Designing a minibinder against an Impact N-terminal domain-containing protein

How does a small helical protein grip a surface made largely of charged side chains, polar groups and glycine-rich backbone? Such groups are comfortable in water, so a binder has to repay the cost of covering them. That is the problem at this site on an Impact N-terminal domain-containing protein from the Terrabacteria group. Every structure and outcome here is a computed prediction, not a laboratory measurement.

Target sequence: MYIIDKNAENEIIIKKSRFITKLYYIENTNKVNDIINELKKEYKKCTHICYSYIIGPNAKAVDDGEPSGTAGKPILNVLQKKDMTNVLCVVIRYFGGIKLGAGGLVRAYTKSASEVIKLVNLIEK

Starting binder, with 64 residues and three helices: MSERERRFRRSPFYAVSNLLTAVLQRYRAAGPRGDRPYYEREIERLERLFERLAPEADRIREAQ

Backbone model:
């Protein structure tokens, strides 16, 4: 299992929607709500703040108004495929006026998570 | 829950998405000493199936 060596962020644009991704090292779940609340203040008027985390055996996926299973689960799948832990990945979306569809959303959230992880090193825990 | 959301949750796309998550959980639990080639093959198969099913799911459940 792997941890990230630093926090990171990235932005991608798909069909005019902005997907801003933030990757956090977390020791436990206590900080998660605080992080999400701070992002809500920072990214006013965003359409969705979706996220997933893994801490040891515990995992969570949140779609925040996207269709069920189209956002948080794609993010979580990326974290699991890379065998990561102690990590929170948040994807903030600004809808750009062009619908992506359920398949498009899954691909967009998957790419958002995979691209931000390229910006860090994975360290064996 | 809307009728469109109900249809989406019954779709093969949604089922494959759930299977992919379950296989990924087993892959992670098996660890580096587990049968990684087996799980990697299953993950790849489900990912291909997922992509094949996406157009129907898009028609059932349009998203913003």
């Amino acid at each position: 299992m792997y941890i990230i060596d630093k926090n990171a962020e990235n932005e991608i644009i798909i069909k005019k929607s902005r997907f801003i991704t933030k990757l956090y090292y977390i020791e436990n779940t206590n900080k998660v709500n605080d992080i999400i609340n701070e992002l809500k203040k920072e990214y006013k008027k965003c359409t969705h703040i979706c996220y997933s985390y893994i801490i040891g055996p515990n995992a969570k996926a949140v779609d925040d108004g996207e269709p069920s299973g189209t956002a948080g689960k794609p993010i979580l799948n990326v974290l699991q495929k890379k065998d990561m832990t102690n990590v929170l990945c948040v994807v903030i979306r600004y809808f750009g006026g062009i619908k992506l569809g359920a398949g498009g959303l899954v691909r967009a959230y998957t790419k958002s998570a995979s691209e931000v992880i390229k910006l860090v090193n994975l360290i064996e825990k | 829950m809307s009728e469109r959301e109900r249809r989406f949750r019954r779709s093969p796309f949604y089922a494959v998405s759930n299977l992919l998550t379950a296989v990924l959980q087993r892959y992670r639990a098996a660890g580096p000493r587990g049968d990684r080639p087996y799980y990697e093959r299953e993950i790849e198969r489900l990912e291909r199936l997922f992509e094949r099913l996406a157009p129907e799911a898009d028609r059932i459940r349009e998203a913003q």

Each variant is built on, and compared with, the best design so far, called the reference. Mutations are always in the binder.

Which is predicted to bind more tightly, F8Y+F13G+R61E or the starting design? The starting design, by far. There, binder F8 rests against target T70 and A102, binder F13 against target A102, G103 and V106, and binder R61 against target P67. The variant cannot be placed reliably. Glycine removes a ring and may loosen helix 2, but any of the mutations could contribute.

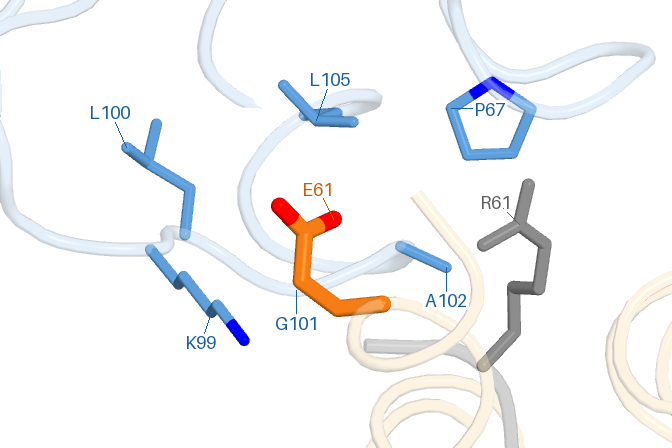
R61E overlaid on the earlier pose near target P67 and G101, with the old side chain gray, the new one orange and target residues blue. These views use one predicted model apiece and draw its polar contacts as dashes; some don't hold up in repeat predictions, and the text doesn't count them.

With F8H+Y27R+E62R, is the binder predicted to become less sticky? No, stickier, and this becomes the reference. In helix 1, H8 trades nonpolar contacts for a hydrogen bond to the target's S68 backbone. In helix 2, Y27 simply leans on target K81, whereas R27 bonds to the backbone of target Q80 and K81 and forms a salt bridge with D83, which binder R28 releases. Binder E62 grazes target K99, while R62 sits near the like charge of target K15. The new polar bonds plausibly explain the gain, though no mutation is isolated.

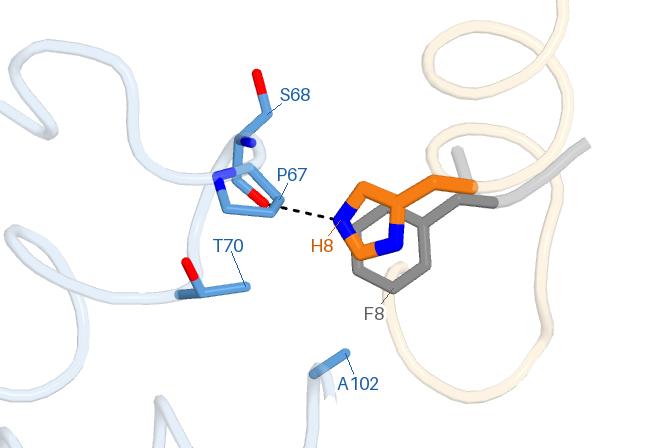
F8H beside target P67, S68, T70 and A102.

Does R28K+I43V+P55K enhance predicted binding? No, it greatly reduces it, leaving no dependable pose. Binder R28 touches target M1 and bonds to the backbone of G56 and M84, a bridge that lysine may struggle to reproduce. Binder I43 and P55 have no lasting target contacts, though changing them could affect helix 3.

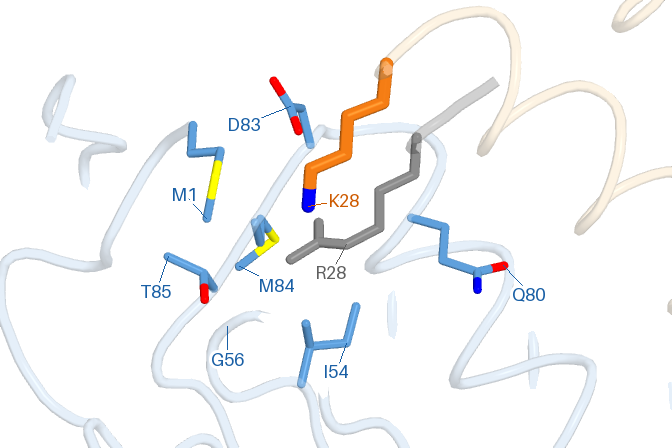
R28K near target M1, G56, D83 and M84.

Would Y14F+N18S+E47Y be a step backward? Yes, predicted binding worsens sharply, and the binder's placement becomes uncertain. In the reference, Y14 lies against target S68, N18 hydrogen-bonds to target K73, and E47 pairs with target K81. Changing three polar groups together obscures which matters most.

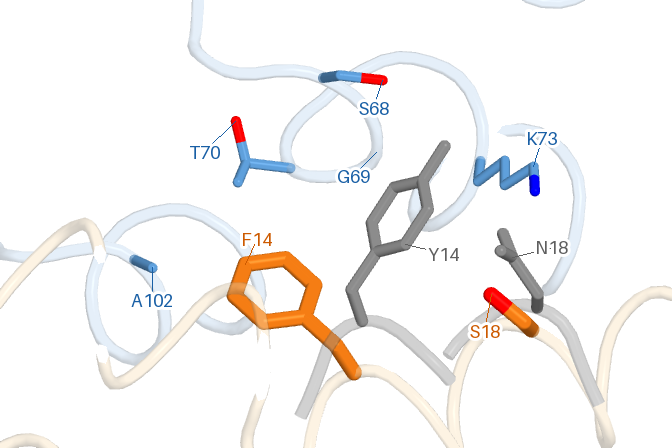
Y14F+N18S near target S68, T70 and K73.

If we make H8F+T21Y+R27Y, do we lose predicted affinity? Yes, it falls steeply. Binder F8, Y21 and Y27 settle against target S68, L76 and K81, respectively. They replace hydrogen bonds to target S68, N77, Q80 and K81 and a salt bridge to D83, suggesting that these rings together repay too little of the lost polar bonding.

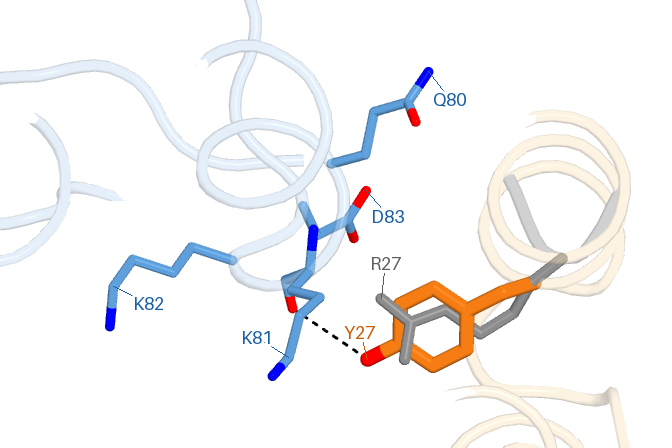
R27Y beside target Q80, K81 and D83.

Is S17E expected to make the binder stick better? No, much worse. Binder S17, in helix 2, only brushes target G69, while E17 presses against target K73. Binder E5 and H8 lose their hydrogen bonds to target S68, so the larger side chain may shift the fit despite its complementary charge.

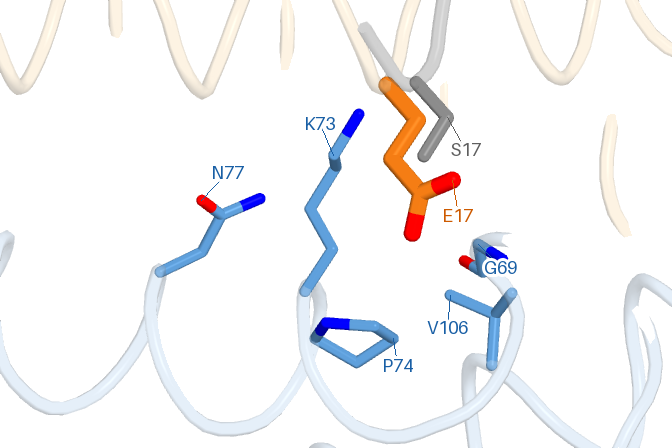
S17E near target G69, K73 and P74.

Between N18S+R28A+E51P and the reference, which has the tighter computed binding? The reference, by a wide margin, and the variant has no trustworthy pose. The mutations remove side chains that bond to target K73, G56, M84 and R107, and proline may also distort helix 3.

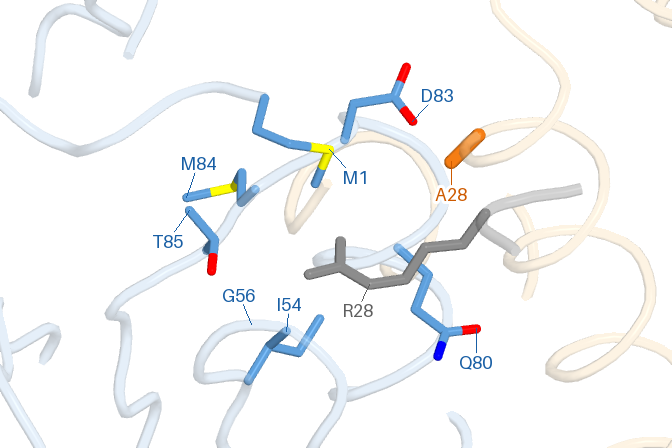
R28A overlaid on the earlier pose near target M1, G56 and M84.

Does R61M make the binder less sticky in the prediction? No, far stickier, and it joins the reference. Binder R61, in helix 3, has no stable contact by this stage, whereas M61 nestles against target P67, G101 and A102. A flexible, uncharged side chain seems well suited to this small nonpolar patch.

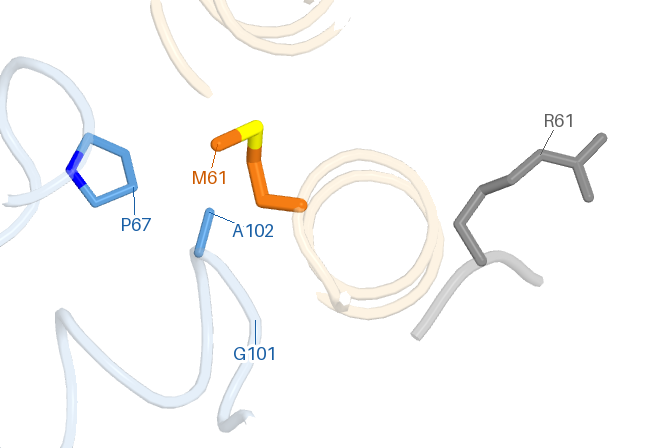
R61M near target P67, G101 and A102, with the old binder overlaid on the new pose.

Does N18R+T21R+F50L enhance modelled binding? No, it reduces it. Binder R21 keeps the hydrogen bond to target N77 and also reaches K73, L76 and Q80. However, binder R18 loses the bond to target K73, L50 loses contact with target V106, and L24 slips off target K81. Added contacts at one position need not improve the whole.

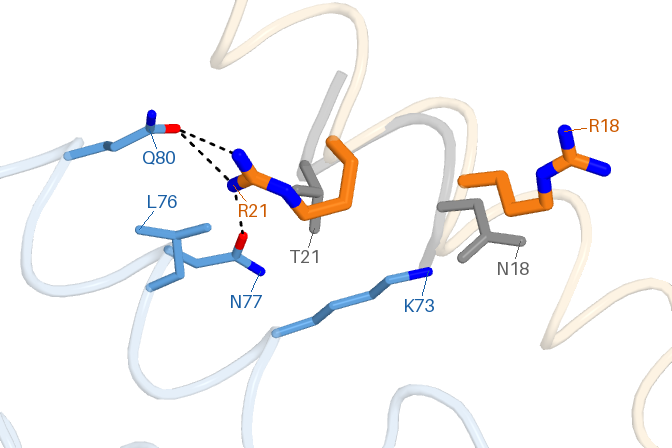
N18R+T21R near target K73, L76, N77 and Q80.

Would E5R+F50Y set the binder back? Yes, predicted binding is far worse, with no convincing placement. Binder E5 bonds to the target's S68 backbone, and binder F50 touches target V106. Either the charge reversal or a hydroxyl beside that nonpolar valine could be responsible.

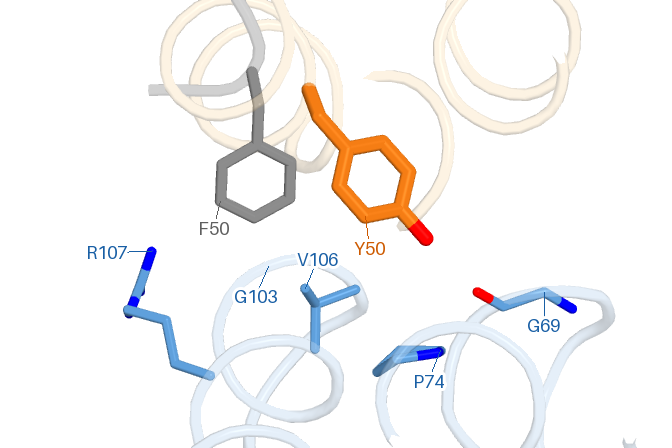
F50Y near target G103, V106 and R107.

If we make R9K+L24F+E51Q, does computed affinity fall? Yes, a long way. Binder F24 retains leucine's contacts with target N77, Q80 and K81. But binder K9 only skims target S68, where arginine rests firmly, Q51 gives up the salt bridge to target R107, and binder Q25 loses its backbone bond to target Q80. These effects cannot be separated.

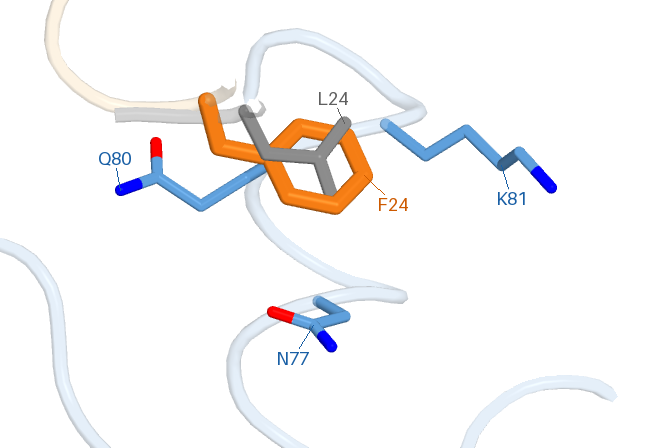
L24F beside target N77, Q80 and K81.

Should we expect R7A to make the binder stick better? No, predicted binding stays roughly where it is, and the reference is unchanged. Neither side chain at this helix 1 position keeps in touch with the target, which probably explains the tolerance.

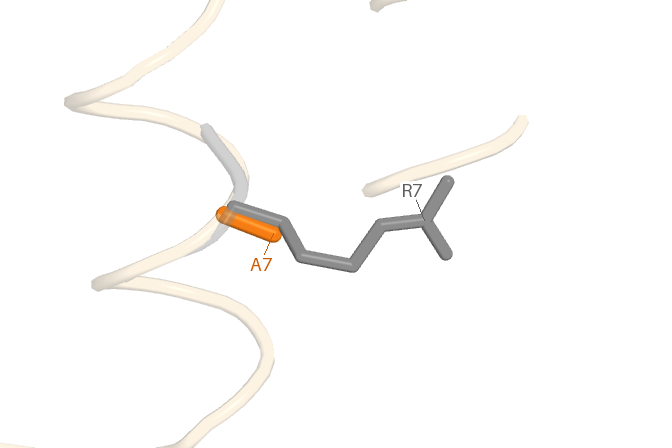
R7A, with no target residue close enough to draw.

Which is modelled as the tighter binder, F13M+A57S or the reference? The reference. Binder M13 still meets target A102 and G103 but misses V106. Binder A57 just reaches target A102, while S57 leans on target R107. Meanwhile, binder D58 loses its hydrogen bonds to the target's A102 and G103 backbone, a plausible cost of either mutation.

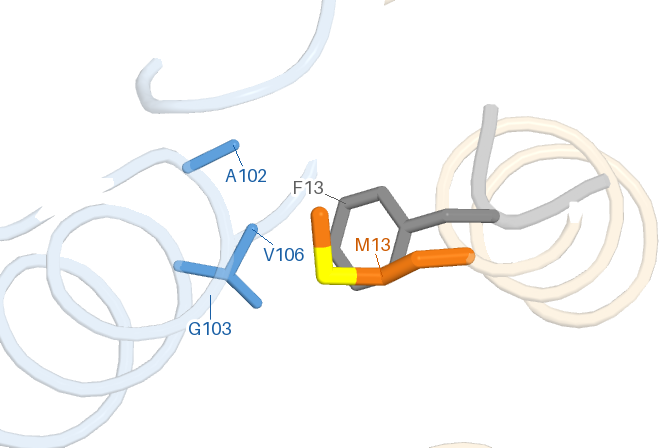
F13M beside target A102, G103 and V106.

With A63E, is the binder expected to become less sticky? Yes, less sticky. Near the end of helix 3, A63 grazes target K99, and E63 finds no regular partner. The contacts do not explain this decline.

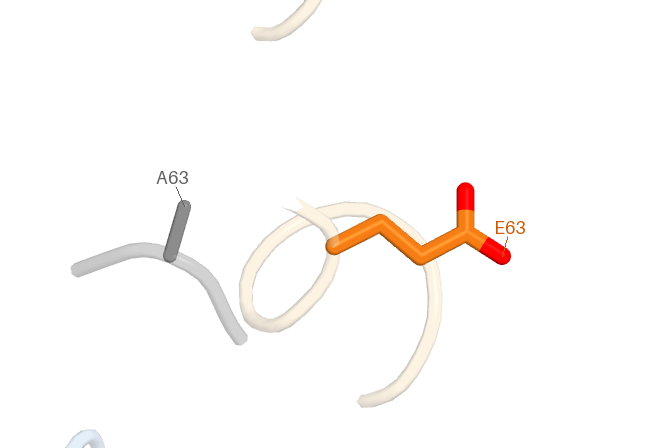
A63E, with the old binder overlaid on the new pose and no target residue close enough to draw.

Does R27S strengthen predicted binding? No, it weakens it greatly. Serine appears too short to replace arginine's bonds to target Q80, K81 and D83. Binder R36 also loses its salt bridge to target D83, and although binder R28 picks one up, that does not seem to compensate.

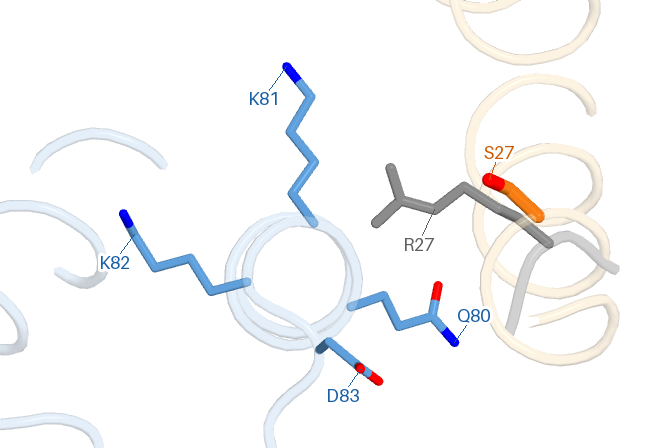
R27S beside target Q80, K81 and D83.

Would Y14F alone be a step backward? Yes, a large one in predicted binding. Without its hydroxyl, the ring loses the hydrogen bond to target S68 and lies against T70 and A102 instead. Binder E5, H8 and R9 also let go of target S68, suggesting that the tyrosine organizes this whole cluster.

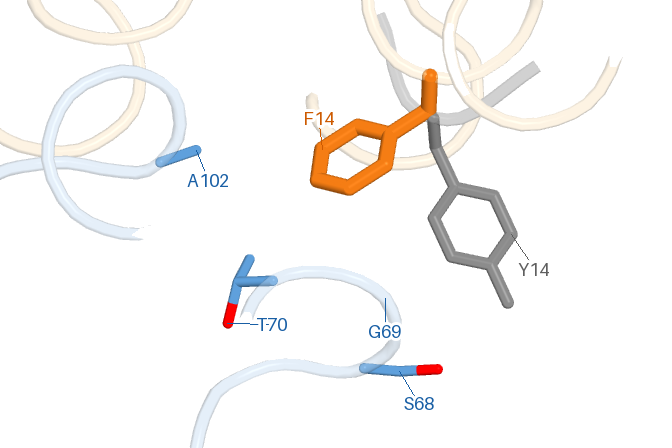
Y14F near target S68, G69, T70 and A102.

If we make E42R+F50L, do we lose predicted affinity? No, we gain it, and both mutations enter the reference. Position 42 in helix 3 has no persistent target contact before or after. Binder L50 gives up phenylalanine's contact with target V106, and binder E51 loses its salt bridge to target R107. The contacts leave the gain unexplained.

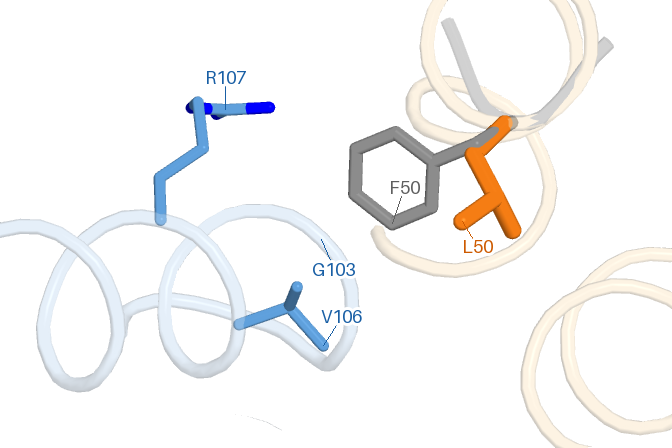
F50L near target G103, V106 and R107.

Is L24D predicted to make the binder stick better? No, far worse, and no reliable pose emerges. Binder L24 lies across target N77, Q80 and K81, probably against the carbon portions of their side chains. A short, charged aspartate would be costly to bury there.

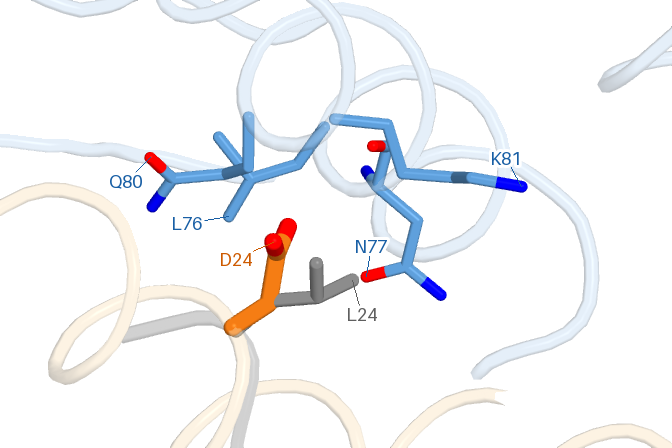
L24D overlaid on the earlier pose near target N77, Q80 and K81.

Which is predicted to bind more tightly, R27Y+M61L or the reference? Neither; they look equivalent, so the reference stays. Binder Y27 loses arginine's contacts with target Q80, K81 and D83, and binder L61 keeps only target P67. New contacts from binder H8, F13 and Y14 to target S68, T70 and G69 may offset these losses.

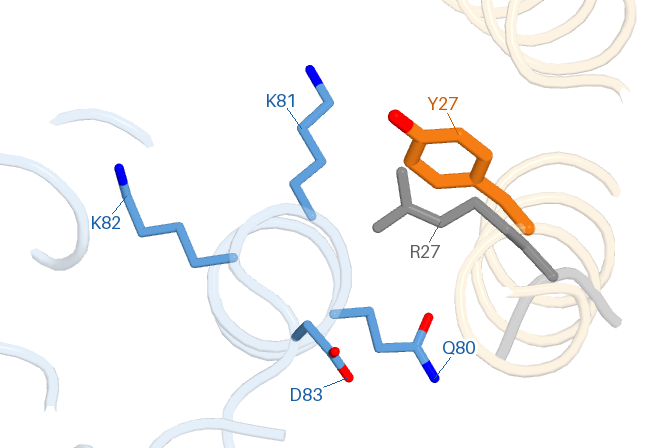
R27Y near target Q80, K81, K82 and D83.

The best design overall carries F8H+Y27R+E42R+F50L+R61M+E62R. Its interface is modelled with confidence, and it is predicted to bind far better than the start.

Final sequence: MSERERRHRRSPFYAVSNLLTAVLQRRRAAGPRGDRPYYERRIERLERLLERLAPEADRIMRAQ

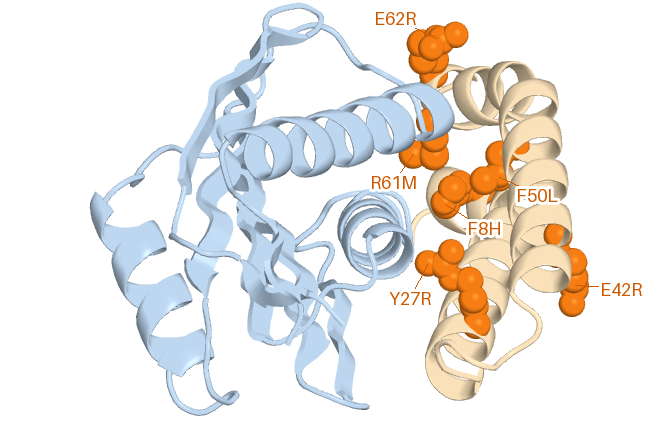
The final complex, with the target pale blue, the binder pale orange and side chains that differ from the start as orange spheres.

Against this target, the predictions favor small nonpolar contacts combined with well-placed hydrogen bonds. The clearest preferences are binder methionine 61 against target P67, G101 and A102, leucine 24 against target N77, Q80 and K81, and tyrosine 14 with its hydroxyl at target S68. At binder position 27, arginine reaching target D83 is strongly preferred to serine, although tyrosine is tolerated alongside M61L.

Evidence from combined mutations also favors keeping binder F13 on the target's A102 to V106 patch, and binder H8, R28 and D58 bonded to target backbone. The predictions argue against acidic side chains at binder positions 17, 24 and 63, even with target lysines nearby, and against mutations that loosen the cluster around target S68.